Student: The target is a bacterial TfoX N-terminal domain-containing protein, possibly just one domain of it: MPLDADLMAILLDAADGLRLVEKKRMFGFEALWGDGRIFALVWQGRISLRLPDPAAAAELAGLPGAAALTIAEGKTPQSGQRWINVPESFHDDPHQLRRWVVRAYDLALLQPLPPRRKRRTRRA

The starting binder is a nanobody: QVQLQESGGGLVQAGGSLRLSCAASGRISDDYVFGWYRQAPGKEREFVATIFLGVFTEYADSVKGRFTISRDNAKNTVYLQMNSLKPEDTAVYYCAAAGIYGFPDPTDESSMDYWGQGTQVTVSS

The two are predicted to dock like this:
């Protein structure tokens, strides 16, 4: 069973060359952000992609071995679920994984940022 | 647009329990983060709890093991179950929400986009 750290390395390779990608840990999982928008995460041995386009989400979810992100709470219906676990076969298929990672990234960049006023301070 | 309304505050004896509700209206999806914050008199507002996707939670150290955040997706309502209440829990409790995208820190109140009006909780000794 692959460690989540190993899967994050695979995911980062699939995101290679995408602009403004940051990895952040939150809620006990690691996720990727593109220009301030979350688009992928690794949790419990799976890579999950955020696909806010219903047609894209249905296409990925329809692949053998894909599934809506399964939550340990388990009982909550997730109509319109935007988070889809890629098939585990994608872990050894860098071309297929990259196509979907780029698609999730592109969809994330179409999302407006929330109306936030906080500025992050950076020091050189 | 999201609007939030808290309810369930009141006066309770130390050691007692109270459940706060936060009714959300507008377009709510499962990728919104919801949280509870509180502000005691003369103090800055502080983080209490957040929830994402119904299972991913964070709690302030001062409330861990006593408070539980949960979400009822069918009712678009977030709850804070508060057990073993202490006088130090006396505060106005605020519900807050943010879309997960563009979200730097789920425990930082500056990350929240929408706020309720607050509900008073008073714990007597």
């Amino acid at each position: 069973m692959p460690l989540d750290a190993d899967l994050m390395a695979i995911l980062l390779d699939a995101a290679d060359g995408l602009r403004l990608v940051e990895k952040k840990r939150m809620f006990g999982f690691e996720a990727l952000w593109g220009d301030g928008r979350i688009f992928a995460l690794v949790w419990q041995g799976r890579i999950s992609l955020r696909l806010p386009d219903p047609a894209a989400a249905a296409e990925l979810a329809g692949l053998p071995g894909a599934a809506a992100l399964t939550i340990a709470e388990g009982k909550t219906p997730q109509s319109g679920q935007r988070w889809i676990n890629v098939p585990e076969s994608f872990h050894d298929d860098p071309h297929q994984l990259r196509r979907w990672v780029v698609r999730a990234y592109d969809l994330a960049l179409l999302q407006p940022l929330p109306p936030r006023r906080k500025r992050r301070t950076r020091r050189a | 647009q999201v609007q939030l309304q808290e309810s369930g505050g009141g006066l309770v004896q130390a050691g007692g329990s109270l459940r706060l509700s936060c009714a959300a209206s507008g377009r709510i999806s499962d990728d919104y983060v919801f949280g509870w914050y509180r502000q005691a008199p003369g103090k800055e507002r502080e983080f209490v709890a957040t929830i994402f996707l119904g299972v991913f939670t964070e709690y302030a150290d001062s409330v861990k093991g006593r408070f539980t955040i949960s979400r009822d997706n069918a009712k678009n309502t977030v709850y804070l179950q508060m057990n073993s209440l202490k006088p130090e829990d006396t505060a106005v409790y605020y519900c807050a929400a943010a879309g997960i995208y563009g979200f730097p820190d789920p425990t930082d109140e500056s990350s929240m986009d929408y706020w309720g009006q607050g509900t008073q909780v008073t714990v007597s000794s």

Numbering runs sequentially along each chain, with no antibody scheme. How does this design sit?

Tutor: Every structure and binding outcome here is predicted, and none is measured. The binder's CDR2 loop meets an aromatic patch: Phe52 and Phe56 lie against target Phe27 and Phe29, and Leu53 against target Trp83. In CDR3, Ile100, Phe103 and Pro106 gather around target Met26, while Gly102 forms a backbone hydrogen bond with target Gly36. CDR1 adds salt bridges through Asp31.

Student: Binder Val55, in CDR2, has no consistent contact with the target. What does Val55Trp do?

Tutor: Predicted affinity falls sharply, and the mutant cannot be placed reliably. The rigid indole may be too bulky to fit beside the target loop around Ile71.

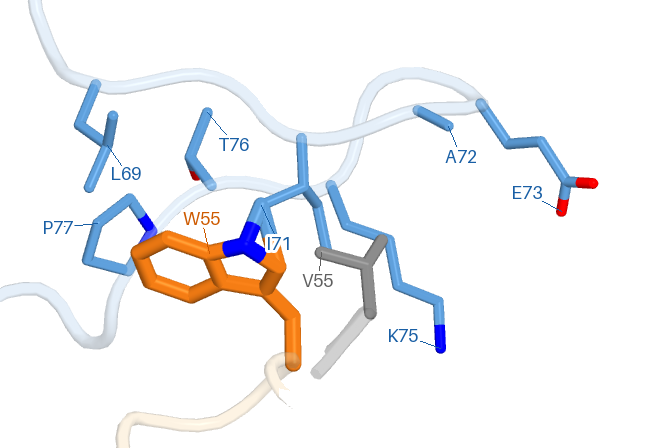
Val55Trp near target Leu69, Ile71 and Ala72, with the old side chain gray, the new one orange and target residues blue. Throughout, dashed lines are the polar contacts of just the one model drawn; the description keeps to bonds found in a majority of the models.

Student: Binder Asp31 forms its salt bridges with target Arg50 and Arg82. What about Asp31Ala?

Tutor: It is predicted to impair binding, and no dependable pose emerges. Alanine has no carboxylate to offer the arginines, so the charge pairing probably helps hold CDR1 in place.

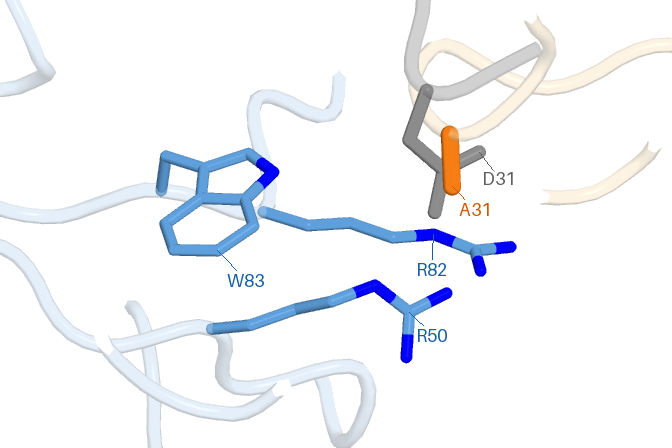
Asp31Ala laid onto the earlier pose, with target Arg50, Arg82 and Trp83.

Student: In CDR3, Asp113 only grazes target Arg116. How does Asp113Ile fare?

Tutor: Predicted affinity is about the same. Isoleucine rests against target Arg117, the pose shifts, and binder Phe103 leaves target Trp33. The gain and loss may offset each other, and the starting design stays.

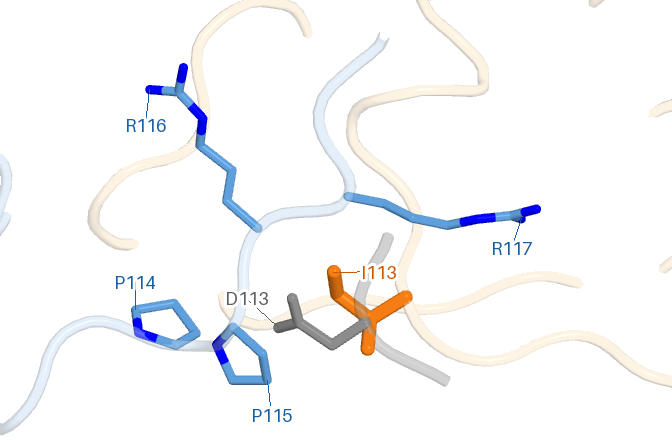
Asp113Ile beside target Pro114, Pro115, Arg116 and Arg117.

Student: What about Val55Gly, Tyr101Leu and Phe103Leu together? Val55 lacks a regular partner, while in CDR3 Tyr101 touches target Pro114 and Phe103 touches target Met26 and Trp33.

Tutor: There is a large fall in predicted affinity, with no trustworthy pose. Glycine may loosen CDR2 while CDR3 loses aromatic surface, but these effects cannot be separated.

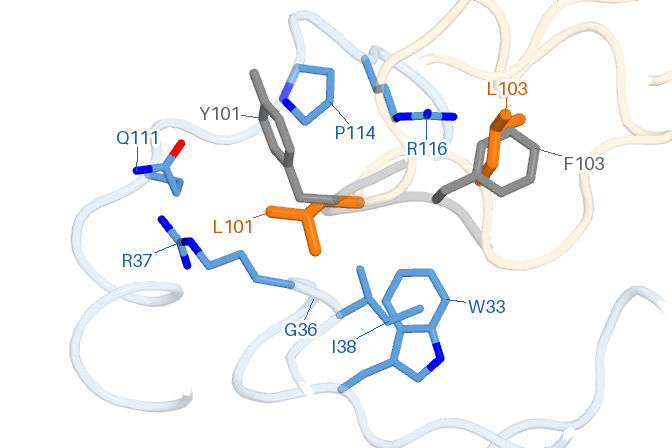
Tyr101Leu and Phe103Leu laid onto the earlier pose, near target Trp33, Ile38 and Pro114.

Student: And Tyr101Val alone, replacing the ring that meets target Pro114?

Tutor: Predicted affinity rises, making this the best design so far. Valine contacts target Gln111 in a shifted pose. Binder Asp30 gains a hydrogen bond to the backbone of target Gln78, although binder Thr50 and Phe103 lose target Phe27 and Trp33, respectively. A compact side chain may let the nanobody settle more comfortably.

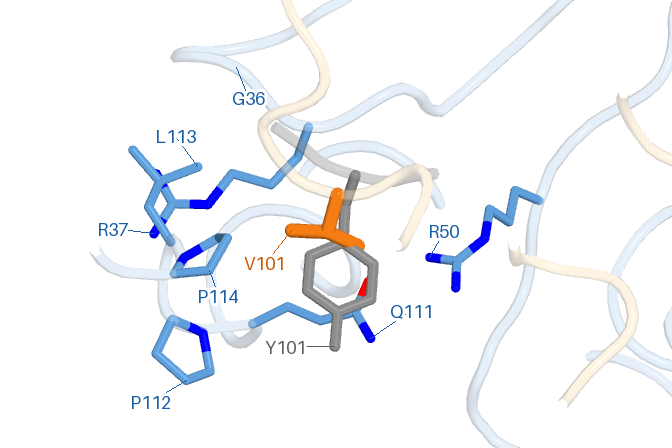
Tyr101Val among target Arg37, Gln111, Leu113 and Pro114.

Student: From there, what do Leu53Gly, Phe56Leu and Val101Ser do together?

Tutor: Beforehand, Leu53 touches target Ile71 and Trp83; Phe56 meets target Phe27, Phe29, Trp43 and Leu69; and Val101 meets target Gln111. The combination is predicted to impair binding severely, leaving the pose uncertain. Each mutation removes nonpolar surface, a plausible shared cause.

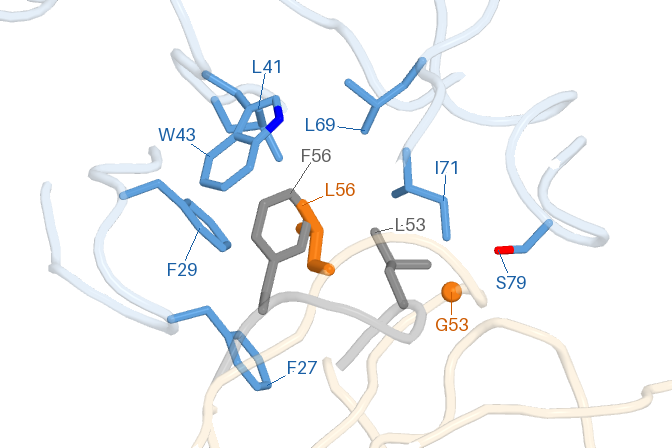
Phe56Leu and Leu53Gly with target Phe27, Phe29, Trp43 and Ile71.

Student: Binder Met112, in CDR3, makes no lasting target contact. What happens with Met112Tyr?

Tutor: It is predicted to improve binding and is carried forward with Val101. Tyrosine has no lasting contact either, but binder Thr50 regains target Phe27 and binder Val101 reaches target Leu113. The effect may be indirect, perhaps through the shape of CDR3.

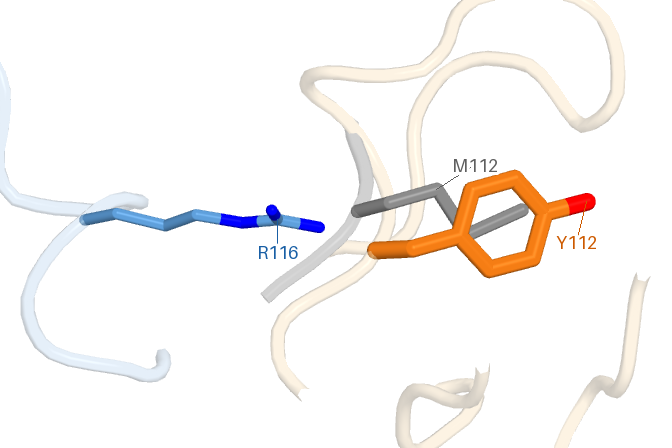
Met112Tyr with target Arg116.

Student: What about Phe56Leu by itself? That CDR2 ring still lies against target Phe27, Phe29, Trp43 and Leu69.

Tutor: Predicted affinity falls. Leucine keeps the aromatic partners but misses target Leu69. Binder Ile100 and Phe103 pick up target Phe27, while binder Glu58 stops packing against it and binder Phe52 loses target Phe29. The broader phenyl ring probably fills this patch better.

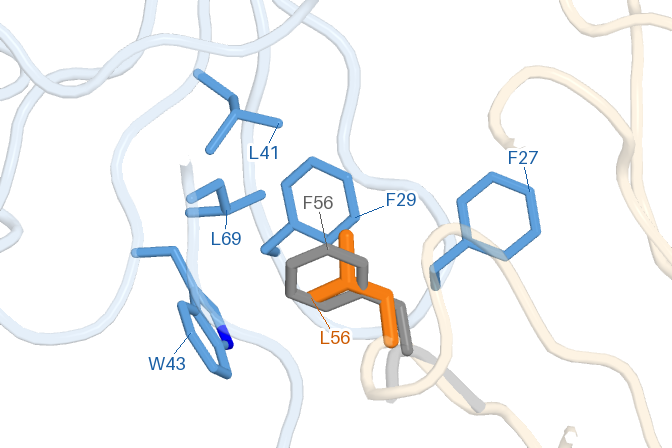
Phe56Leu beside target Phe27, Phe29, Trp43 and Leu69.

Student: Its neighbor Thr57 just brushes target Phe27. Does Thr57Val change anything?

Tutor: Predicted affinity holds roughly level, so threonine stays. The similarly shaped valine makes the same glancing contact, suggesting that the hydroxyl matters little.

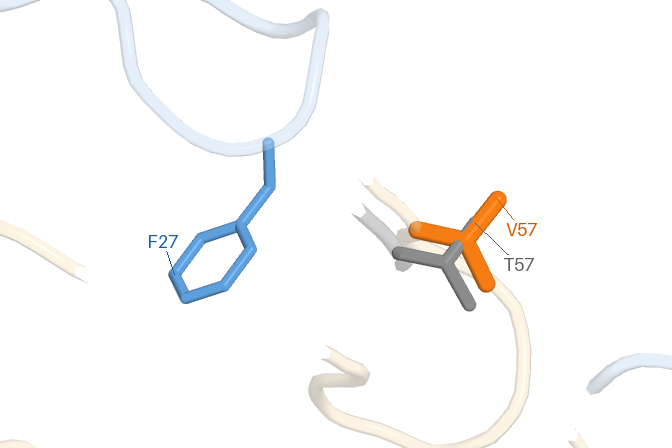
Thr57Val near target Phe27.

Student: Also in CDR2, Phe52 rests on target Phe27 and Phe29. How does Phe52Ile compare?

Tutor: Predicted affinity falls steeply. Isoleucine retains only target Phe27. Binder Phe56 gains target Ile71, but binder Asp31 loses a hydrogen bond to target Trp83, and binder Val101 loses target Leu113. A short, branched side chain seems unable to bridge the target's rings as phenylalanine does.

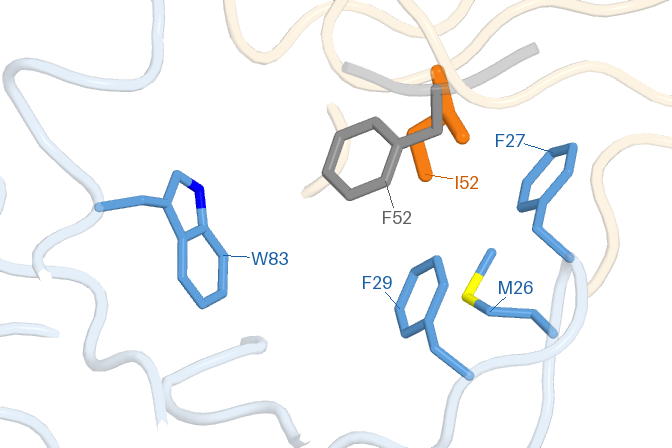
Phe52Ile with target Met26, Phe27, Phe29 and Trp83.

Student: Binder Asp113 has no consistent partner in the best design so far. What about Asp113Ser?

Tutor: Predicted binding is essentially unchanged, and aspartate stays. Serine only skims target Arg117. Together with the isoleucine mutant, this suggests a tolerant position.

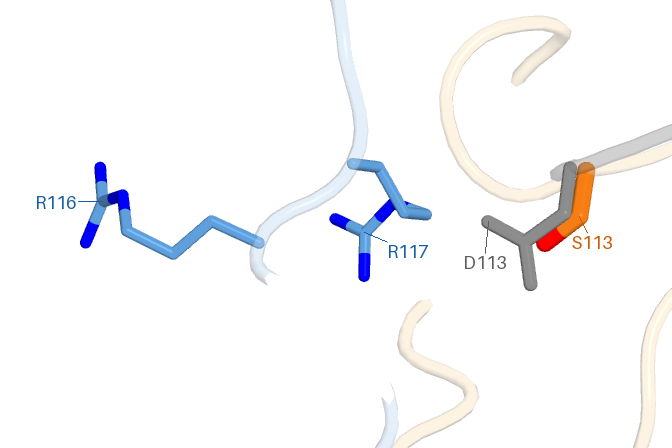
Asp113Ser near target Arg116 and Arg117.

Student: In CDR3, Ile100 now nestles against target Trp33 and Ile38. What does Ile100Glu do?

Tutor: It is predicted to impair binding greatly. Yet glutamate forms a salt bridge with target Arg50, binder Val101 gains target Arg37 and Pro114, and binder Phe103 regains target Trp33. These additions probably cannot repay the loss of isoleucine's hydrophobic packing and the cost of stripping water from a charge.

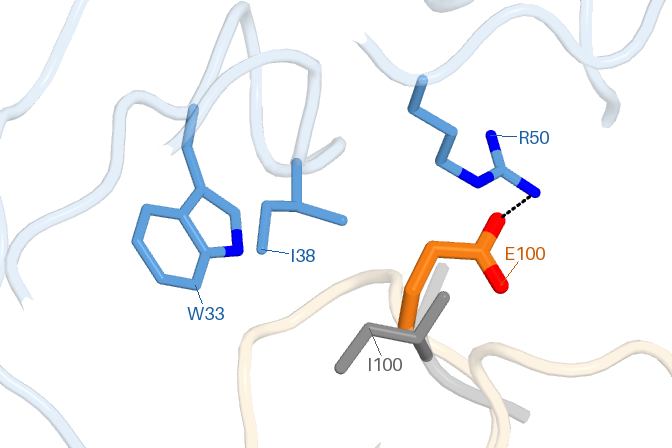
Ile100Glu with target Trp33, Ile38 and Arg50.

Student: How about Val55Met, Pro104Arg and Glu109Pro together? Val55 now touches target Ile71 and Ala72. In CDR3, Pro104 meets target Arg117, and Glu109 has no regular partner.

Tutor: Predicted affinity rises, and all three enter the best design so far. Methionine keeps valine's partners and extends to target Trp43 and Thr70, while binder Phe103 gains target Phe27. Arg104 sits near target Arg116, a potentially repulsive pairing, and Pro109 makes no consistent contact. Flexible methionine may fit where tryptophan seemingly cannot, and proline may stiffen CDR3, but no single mutation can take the credit.

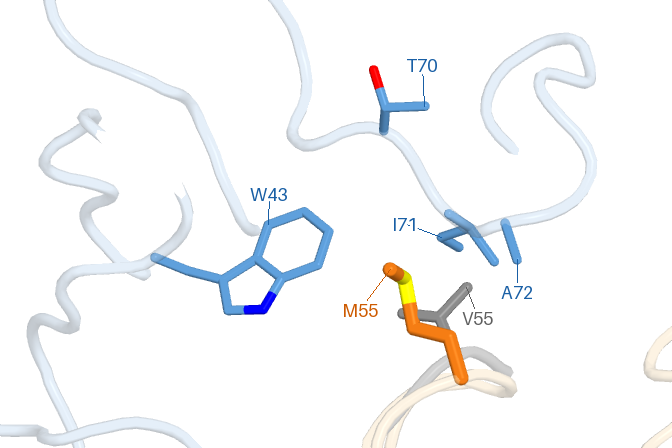
Val55Met beside target Trp43, Thr70, Ile71 and Ala72.

Student: With binder Phe103 lying on target Met26 and Phe27, what follows from Phe103Trp?

Tutor: A fall in predicted affinity. Tryptophan keeps target Met26 but trades Phe27 for Trp33, and the pose shifts. Binder Phe52 gains target Trp83 and binder Arg104 leaves target Arg116, but binder Val33 loses target Phe27. The larger ring may disturb the packing around that target residue.

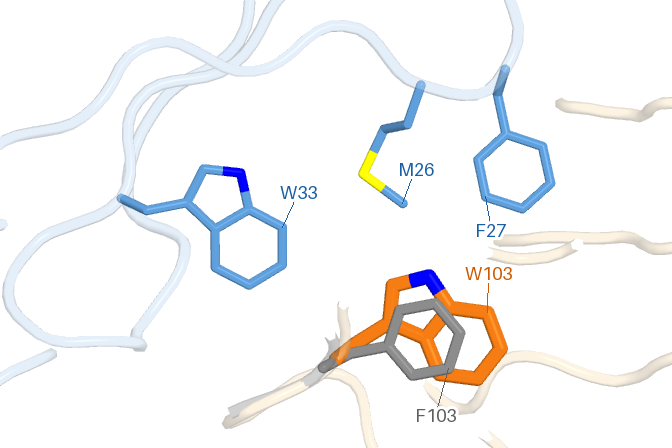
Phe103Trp with target Met26, Phe27 and Trp33.

Student: Binder Val101 contacts target Gln111 and Leu113. And Val101Met?

Tutor: This mutation is predicted to impair binding. Methionine exchanges those partners for target Arg37 and Arg50. Since valine also outranks tyrosine, a short side chain probably suits this spot.

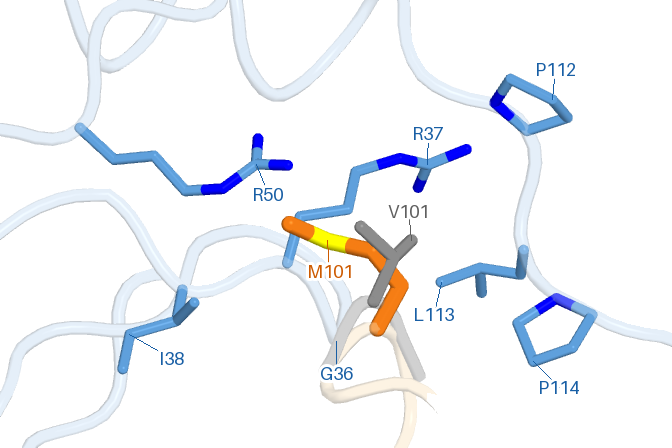
Val101Met among target Arg37, Arg50 and Leu113.

Student: What about combining Phe52Tyr, Met55Val and Phe103Leu?

Tutor: Going in, Phe52 touches target Phe27 and Phe29, Met55 spans target Trp43 and Thr70 through Ala72, and Phe103 meets target Met26 and Phe27. Predicted affinity falls a long way. In a different pose, Tyr52 keeps the same partners, Val55 meets target Leu69, Ile71 and Trp83, and Leu103 retains only target Phe27. The added hydroxyl and smaller side chains may jointly spoil the fit, though their shares are unknown.

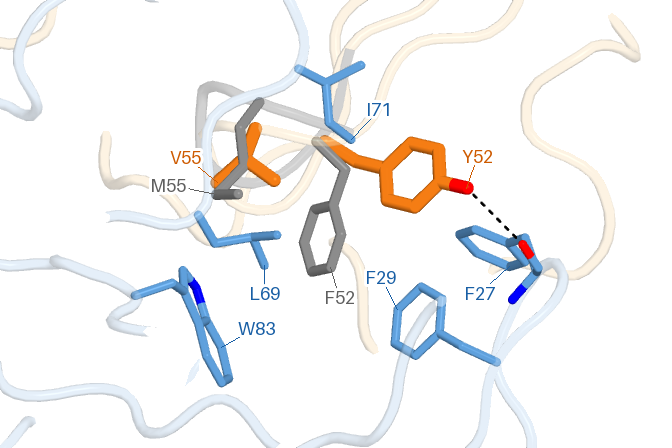
Met55Val and Phe52Tyr, with the old binder laid onto the new pose, near target Phe27, Phe29, Leu69, Ile71 and Trp83.

Student: Which design ranks highest overall?

Tutor: The one carrying Val55Met, Tyr101Val, Pro104Arg, Glu109Pro and Met112Tyr. Its predicted binding is far better than the starting design's, and its interface is modelled with confidence. Its sequence is: QVQLQESGGGLVQAGGSLRLSCAASGRISDDYVFGWYRQAPGKEREFVATIFLGMFTEYADSVKGRFTISRDNAKNTVYLQMNSLKPEDTAVYYCAAAGIVGFRDPTDPSSYDYWGQGTQVTVSS

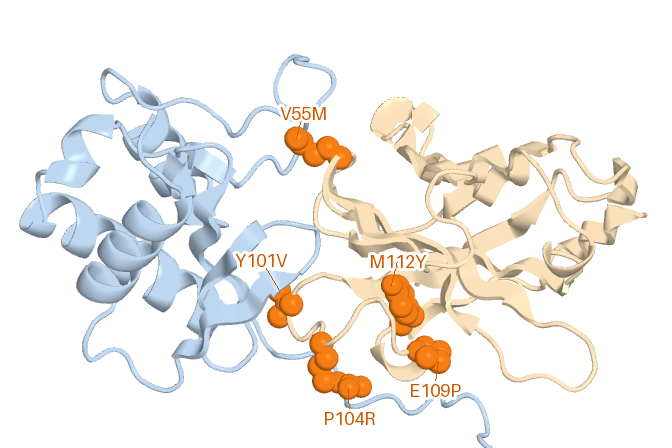
The whole final complex, with the target pale blue, the binder pale orange and side chains that differ from the start as orange spheres.

Student: So what does this target want from a binder?

Tutor: The predictions favor close hydrophobic packing over target Met26, Phe27, Phe29 and Trp43, with phenylalanine at binder positions 52, 56 and 103. They also favor nonpolar Ile100 against target Trp33 and Ile38, compact Val101 against target Gln111 and Leu113, and acidic Asp31 facing target Arg50. Binder Gly102 keeps its backbone hydrogen bond to target Gly36.

Elsewhere in the binder, Tyr112 seems to help indirectly, while Met55 is supported only in company with Arg104 and Pro109. Positions 57 and 113 tolerate the substitutions tried, although those precede the final design, where Asp113 forms a salt bridge with target Arg117.

The predictions argue against swapping the binder's rings at 52 or 56 for smaller aliphatic side chains, placing tryptophan at 55 or 103, lengthening 101, or removing the charge at 31. They also disfavor giving up hydrophobic packing at 100, even for a new salt bridge.